# Nanobody substitutions against a Lin0512 family protein

Target, a Lin0512 family protein from Thermococci: MKVSEWRRYVIEIGMGIDQHGQDPTKAAIKAIKDAITRVCTVGLLELFELDLERDIKAEILIGVPYSQRVNIEKVKEVIPLPCEKVVKIVEGGLKGPGIALKEFGDKTNEILVAIAFITLYVRR

Starting nanobody, numbered sequentially rather than by an antibody scheme: QVQLQESGGGLVQPGGSLRLSCAASGSVSDIFFMGWYRQVPGKERELVATIINNGGTYFADSARGRFTISRGNAKNTVYLQMNNLKPEDTAVYYCWSWDLSDDAPKTWGQGTQVTVSS

Predicted complex (target, then binder):
């Protein structure tokens, strides 16, 4: 590429559930892990010979209930690539019907469902 | 649920070699990533090498060409072969993993000290 123009390589989607304790960070982490397992890393590592720190950028969009409670630093830690990461958390996802069990840390009967989009960009 | 045990650290002269091992136990059937971070006192942990369950590998620039990472046959053991060691490789080396069943960002071992000095 003659210019430092970012091109979209892949978009992957993941879903994560936190059944007890109503912890949106845990739901978000599971959603990101789900999405990551679908990313084809062969293209990044073998076909393009990219510098993963400089030539890859990750945009992560997460919709989850109670989005303001999410620990963004823990979310960033899930991604194993040394690339630039931009994480955006928005109110979204779903609150599902569950059973409150205090011994499991529940405050309500809600099951939290998070949805994550991971968009990887590449440049040369 | 996954526990990681490192071994193989020690003292070595510049130019020398060490082989680190990391054995995973517990609920190991779905481990997707395993690999190594290192930490120099006062600095953040930095990624050294990663191996994916499909055999793919990644190396940080500081390790590329000098280090190799491999997995034991059908086992949850990962090896880091470190060659041509330099004083700046001195650090505590941490094994790490994650899988889909775990809601933590990563699982960490206890660390093994690698010291490269005359």
């Amino acid at each position: 590429m003659k210019v430092s123009e970012w091109r979209r390589y892949v978009i992957e989607i993941g879903m994560g559930i936190d059944q007890h304790g109503q912890d949106p960070t845990k739901a978000a982490i599971k959603a990101i892990k789900d999405a990551i397992t679908r990313v084809c890393t062969v293209g990044l590592l073998e076909l393009f010979e990219l510098d993963l720190e400089r030539d890859i950028k990750a945009e992560i969009l997460i919709g989850v209930p109670y989005s303001q409670r999410v620990n963004i630093e823990k979310v960033k830690e899930v991604i194993p690539l040394p690339c630039e990461k931009v994480v955006k958390i928005v109110e979204g996802g779903l609150k599902g019907p569950g059973i409150a069990l205090k011994e499991f840390g529940d405050k309500t009967n809600e099951i939290l469902v998070a949805i994550a989009f991971i968009t990887l960009y590449v440049r040369r | 649920q996954v526990q990681l045990q490192e071994s193989g650290g020690g003292l070595v002269q510049p130019g020398g070699s060490l082989r680190l091992s990391c054995a995973a136990s517990g609920s190991v059937s779905d481990i997707f990533f395993m690999g190594w971070y290192r930490q120099v006192p006062g600095k953040e942990r930095e990624l050294v090498a990663t191996i994916i369950n499909n055999g793919g590998t990644y190396f940080a620039d500081s390790a590329r060409g000098r280090f190799t990472i491999s997995r034991g046959n059908a086992k949850n053991t990962v090896y880091l072969q470190m060659n041509n060691l330099k004083p700046e490789d001195t650090a505590v080396y941490y094994c790490w993993s994650w899988d889909l069943s775990d809601d933590a960002p990563k699982t960490w071992g206890q660390g093994t000290q690698v010291t490269v000095s005359s």

All structures and outcomes here are unverified computational predictions, not measurements.

## CDR3 and its neighbours on the Lys33 helix

Trial 1 made A104W, and the predicted hold on the target became much looser than with the starting baseline. The backbone of CDR3 Ala104 had hydrogen-bonded to target Lys33, whereas the variant could not be placed reliably. Tryptophan may have been too bulky for this stretch of loop.

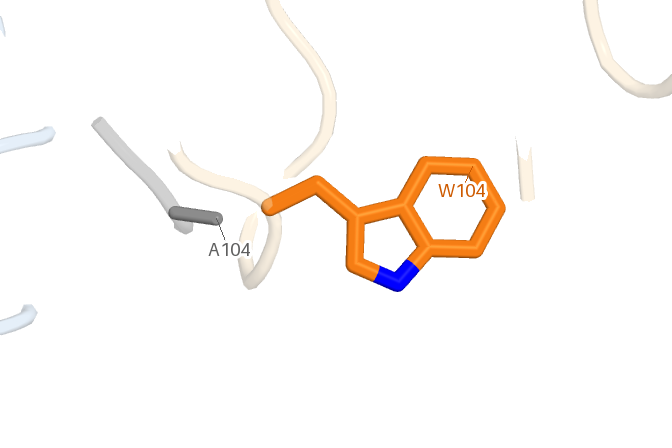
A104W, with no target residue near enough to draw; close-ups show old side chains in gray, new ones in orange and target residues in blue. These views use one predicted model apiece and draw its polar contacts as dashes; only those that persist from model to model count as bonds in the text.

In trial 2, S101T/A104G was likely detrimental to binding. Binder Ser101 had only grazed target Lys30, and Ala104 had bonded to Lys33. With no dependable pose for the variant, the contacts offered no explanation.

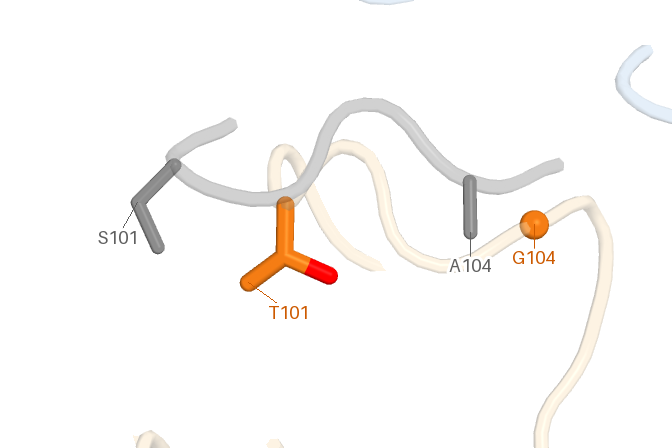
S101T/A104G, with no target residue close enough to show.

In trial 3's F32I/L100H variant, predicted recognition improved, making it the new baseline. CDR1 Ile32 kept phenylalanine's contact with target Thr37 and added Cys40, while CDR3 His100 touched Thr37 but lost leucine's contact with Lys33. Binder Phe33 traded target Ile36 for Cys40 and Leu44. This nonpolar packing may have helped, but neither substitution could be credited alone.

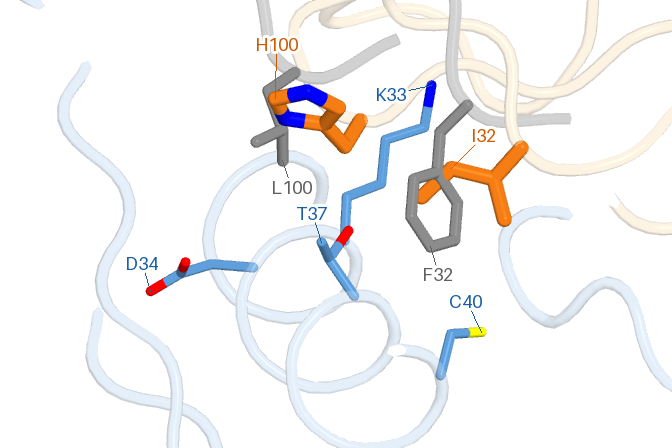
F32I/L100H beside target Lys33, Asp34, Thr37 and Cys40.

Trial 4's Y58N/D103N/P105R pushed predicted binding far downward, leaving no credible pose. CDR2 Tyr58 had rested against target Phe48, Leu52 and Pro82, binder Asp103 had formed a salt bridge with Lys26, and Pro105 had lain against Ile29, Lys74, Glu77 and Val78. Replacing two packing rings with polar groups while removing a charge pair probably cost too much at once.

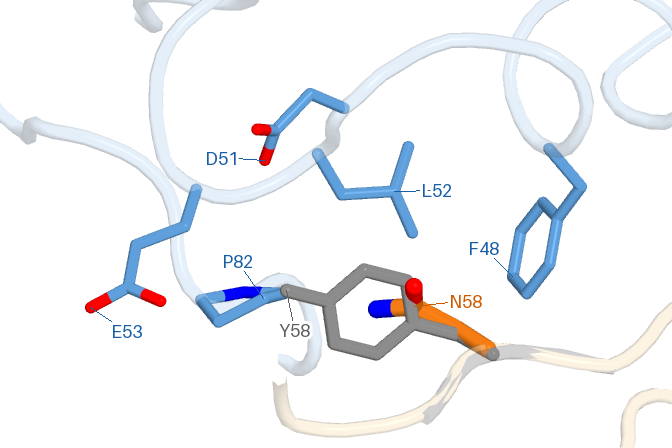
Y58N, overlaid on the earlier pose, near target Phe48, Leu52 and Pro82.

Given D102I in trial 5, the variant was expected to fall far short of the baseline. Binder Asp102 had made a backbone hydrogen bond to target Lys33, and the variant found no settled position. A branched, nonpolar side chain may have disturbed the loop shape beside this lysine-rich helix.

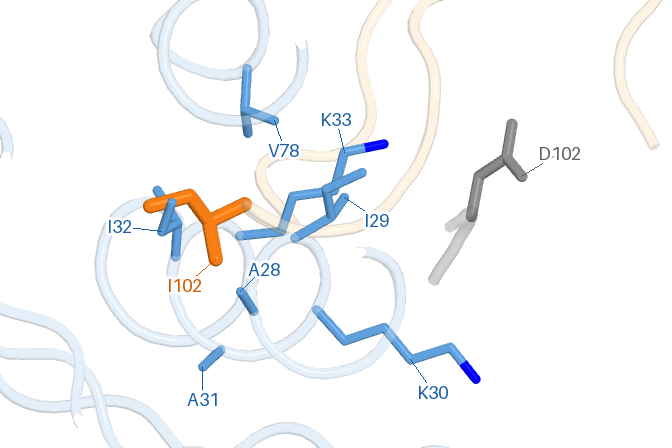
D102I, overlaid on the earlier pose, near target Ile29, Lys30 and Lys33.

Trial 6 made H100A, which tightened the modelled hold and was carried forward. Histidine had leaned on target Thr37, whereas alanine only brushed Lys33 and Thr37. Elsewhere, binder Thr50 gained target Phe48 and Ile32 lost Thr37. Position 100 apparently needed little contact of its own, and a small residue may have let the loop settle more easily.

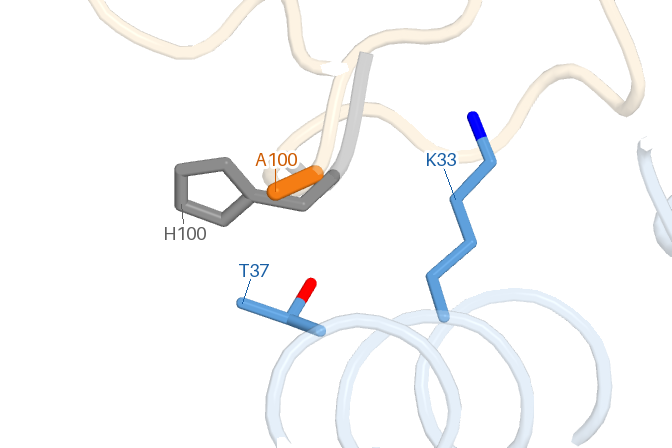
H100A next to target Lys33 and Thr37.

## CDR1 and the loops around it

In trial 7, F33L was likely very detrimental to binding. The binder's CDR1 ring had spanned target Cys40, Leu44, Phe48 and Pro80, but leucine reached only Pro80. The salt bridge from framework Asp61 to target Arg54 also disappeared. In this baseline, the smaller side chain seemed unable to cover the hydrophobic patch.

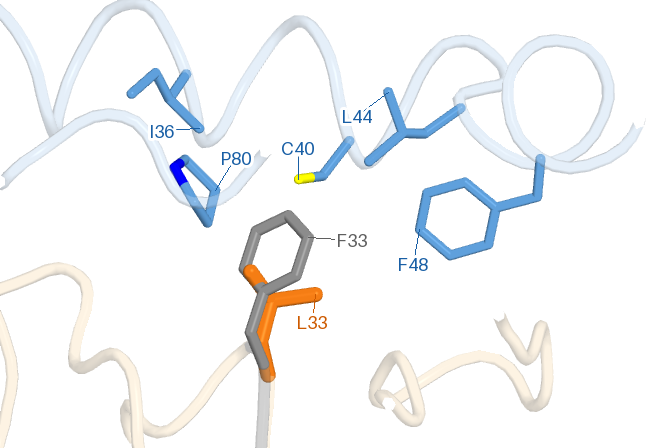
F33L among target Ile36, Cys40, Leu44, Phe48 and Pro80.

In trial 8's A104G variant, predicted recognition was much poorer. Glycine kept the backbone bond to target Lys33, but binder Phe33 lost target Leu44, and Thr50 and Tyr58 both lost Phe48. Added CDR3 flexibility may have loosened distant packing in this background.

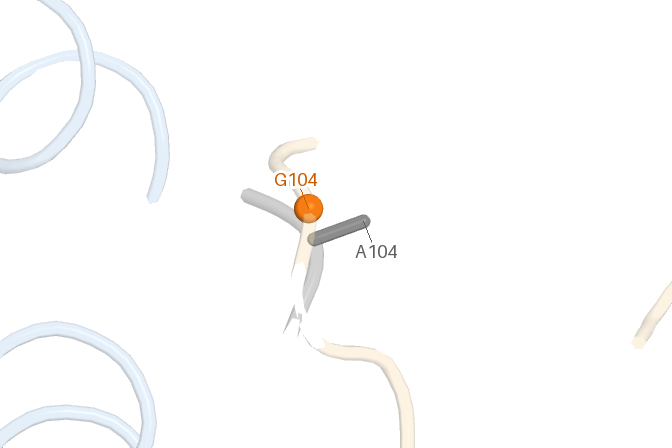
A104G, with no target residue within drawing distance.

Trial 9's N53R left predicted binding essentially unmoved, so the baseline stayed. Neither side chain at this CDR2 position touched the target consistently, so the new charge had no lasting partner. Binder Thr50 lost target Phe48 at no evident cost.

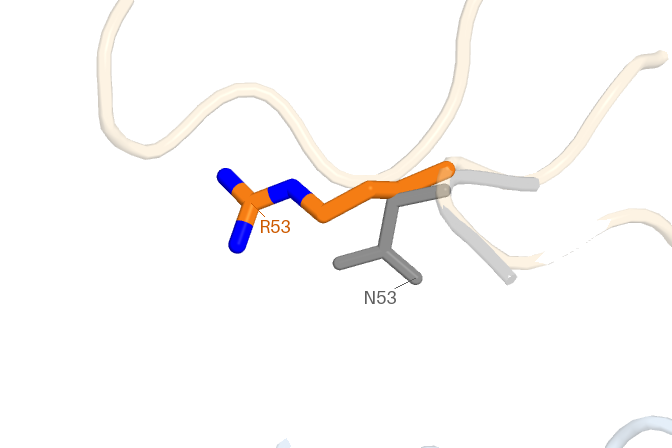
N53R, with no target residue nearby to show.

Given I32F/D103T/A104G in trial 10, the variant was expected to surpass the baseline, and replaced it. The restored Phe32 touched target Thr37 as well as Cys40. Binder Thr103 gave up aspartate's salt bridge to Lys26 but lay against Lys26, Lys30 and now Ile29, probably suiting their nonpolar portions. Gly104 kept the backbone bond to Lys33.

The pose shifted: binder Phe33 exchanged target Leu44 for Ile36, Leu47 met target Leu52, and Thr57 hydrogen-bonded to Glu46. Since A104G had fared badly alone, its effect appeared to depend on the accompanying substitutions.

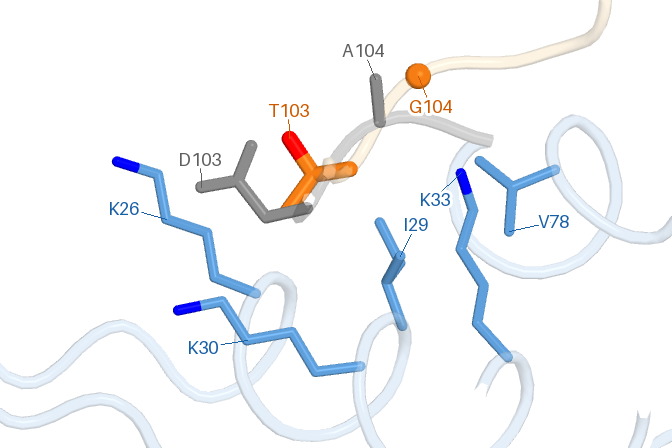
D103T/A104G near target Lys26, Ile29, Lys30, Lys33 and Val78.

Trial 11 made F32Y/F33L/G56A, and the computed hold became much looser. The binder's two phenylalanines had together covered target Ile36, Thr37, Cys40 and Pro80, while CDR2 Gly56 had skimmed Glu46. No trustworthy pose remained to show which substitution was responsible.

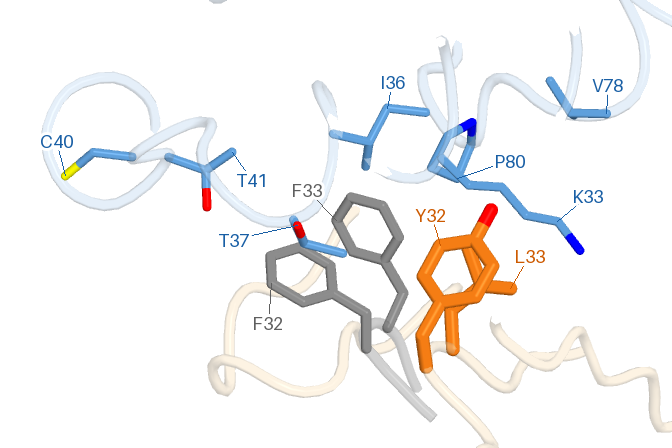
F32Y/F33L beside target Ile36, Thr37, Cys40 and Pro80.

In trial 12, V28T/D30G/F33L was likely neutral for binding and was not kept. Binder positions 28 and 30 had no persistent contacts before or after. Leu33 again touched only target Pro80, losing Ile36 and Cys40, while binder Ile52 moved against Cys40. That contact or altered CDR1 flexibility may have compensated; the cost of F33L evidently depended on its surroundings.

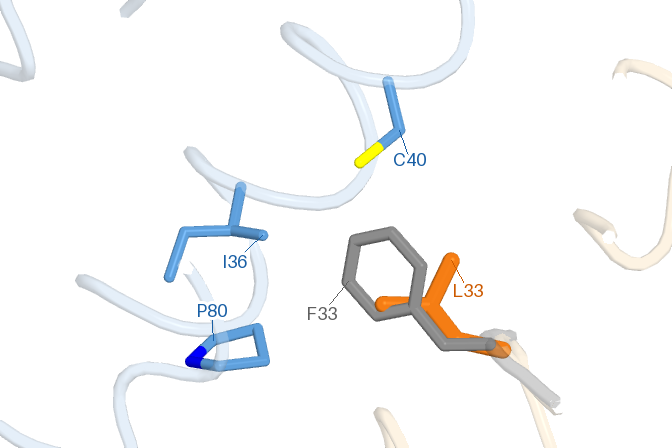
F33L with target Ile36, Cys40 and Pro80.

## CDR2 and the rest of the helical face

In trial 13's I52Y/G104N variant, modelled recognition was far poorer. Binder Ile52 had brushed target Cys40 and Thr41, whereas tyrosine grazed Leu52, Pro80 and Leu81 in a shifted pose. Asn104 still bonded to Lys33, but the binder's Phe32 lost Cys40, Leu47 lost Leu52, and Thr57 lost its backbone bond to Glu46. Either larger residue could have displaced the binder.

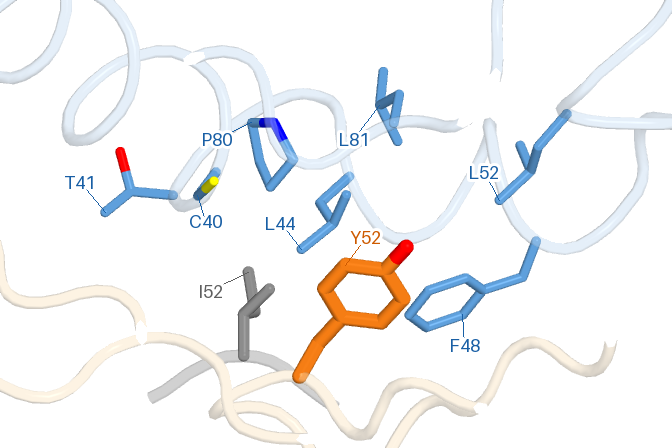
I52Y near target Cys40, Thr41, Leu52, Pro80 and Leu81.

Trial 14's G56Y drove predicted binding sharply downward. Tyrosine pressed against target Glu46, which glycine had only skimmed, but neighbouring binder Thr57 lost its hydrogen bonds to that glutamate, and Leu47 lost target Leu52. The ring apparently gained its contact at the expense of more useful ones.

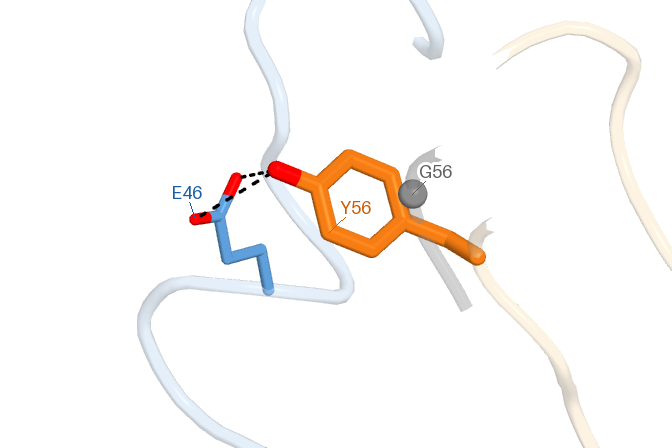
G56Y against target Glu46.

Given I52V/D99S/S101D in trial 15, the variant was expected to roughly equal the baseline, which was retained. Binder Val52 lost isoleucine's faint contacts, and position 101 remained clear of the target. Ser99 preserved the bond to target Lys33, plausibly because it ran through the backbone. Binder Phe32 and Tyr58 lost their packing with target Cys40 and Glu46, respectively, without obvious penalty.

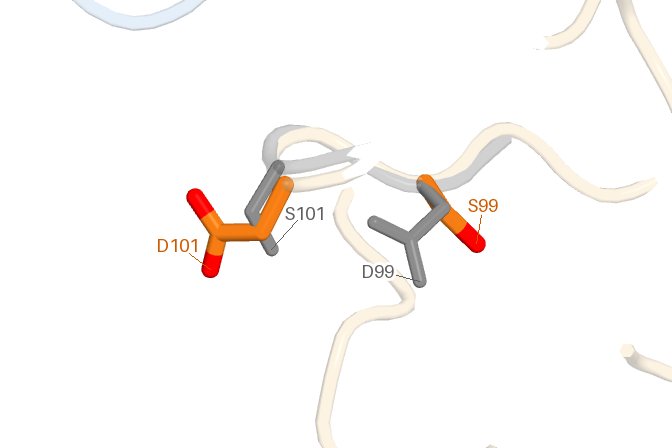
D99S/S101D, with no target residue close enough to appear.

Trial 16 made F32H/D102E/G104A, and the predicted hold loosened greatly. Binder His32 kept target Thr37 but lost Cys40. Glu102 and Ala104 retained their backbone bonds to Lys33, but aspartate's salt bridge to it vanished despite the conserved charge. Binder Tyr58 also lost its hydrogen bond to the Cys40 backbone. The more polar ring and longer acid were both plausible causes.

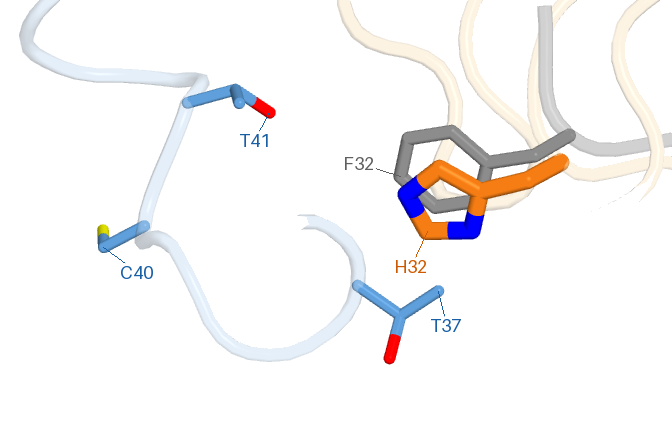
F32H beside target Thr37, Cys40 and Thr41.

In trial 17, F32Y/I52F/Y58E was likely highly detrimental to binding, and the variant could not be positioned with confidence. Binder Phe32 had covered target Thr37 and Cys40, with Ile52 lightly touching Cys40 and Thr41. Tyr58 had bonded to the Cys40 backbone and nestled against Leu45, Glu46 and Leu52. Glutamate would suit those leucines and that acid poorly, though its effect was not isolated.

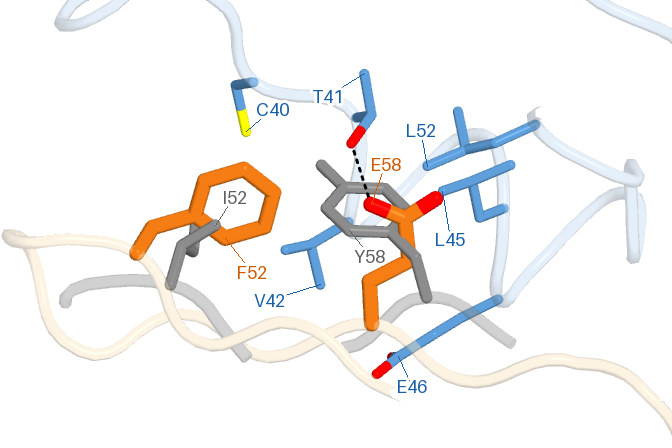
I52F/Y58E near target Cys40, Thr41, Leu45, Glu46 and Leu52.

In trial 18's F33D/G104E variant, computed recognition was much poorer. Binder Asp33 lost target Ile36 and Cys40 and scarcely reached Pro80. Glu104 kept the Lys33 bond and added a salt bridge to Lys74, but the pose shifted and binder Thr57 lost its backbone bond to Glu46. The new charge pair probably could not offset replacing a hydrophobic ring with an acid.

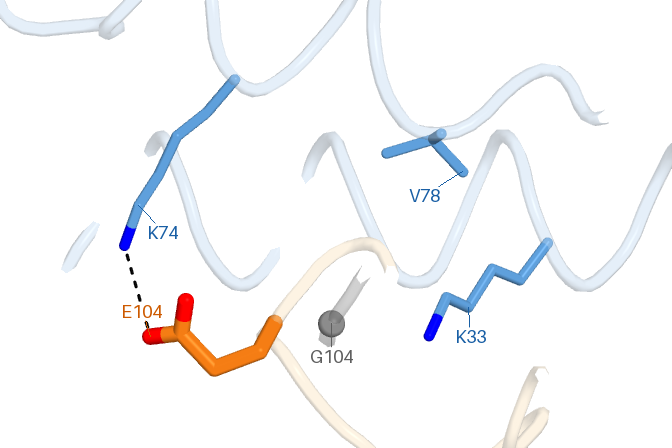
G104E near target Lys33, Lys74 and Val78.

## What the target favors

The best design came from trial 10. It differed from the start by L100A/D103T/A104G and was predicted to bind far better, with a confidently modelled interface.

Its sequence: QVQLQESGGGLVQPGGSLRLSCAASGSVSDIFFMGWYRQVPGKERELVATIINNGGTYFADSARGRFTISRGNAKNTVYLQMNNLKPEDTAVYYCWSWDASDTGPKTWGQGTQVTVSS

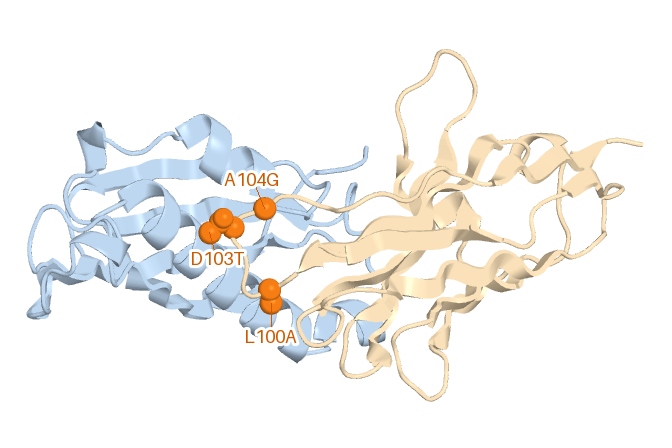
The final complex, with the target in pale blue, the binder in pale orange and side chains that differ from the start as orange spheres.

The predictions favored hydrophobic rings over target Ile36, Thr37, Cys40 and Pro80, supplied by binder Phe32, Phe33 and Trp98, although Trp98 was never varied. Along the same helix, binder positions 99, 102 and 104 held target Lys33 through their backbones, with Asp102 adding a salt bridge. Small residues were favored at 100 and 104, with Gly104 succeeding only alongside Phe32 and Thr103.

On the other flank, the model favored Tyr58 against target Leu45, Glu46 and Leu52, and Gly56 leaving room for Thr57 to bond to Glu46. Framework Leu47, Asp61 and Arg64 engaged the target's loop from Glu49 to Arg54.

The predictions argued against bulk at binder positions 56 and 104 and against replacing Asp102. Aromatics at 52, an acid at 33 and loss of the ring at 58 also fared badly, though only in combinations. Leucine at 33 was tolerated in just one setting.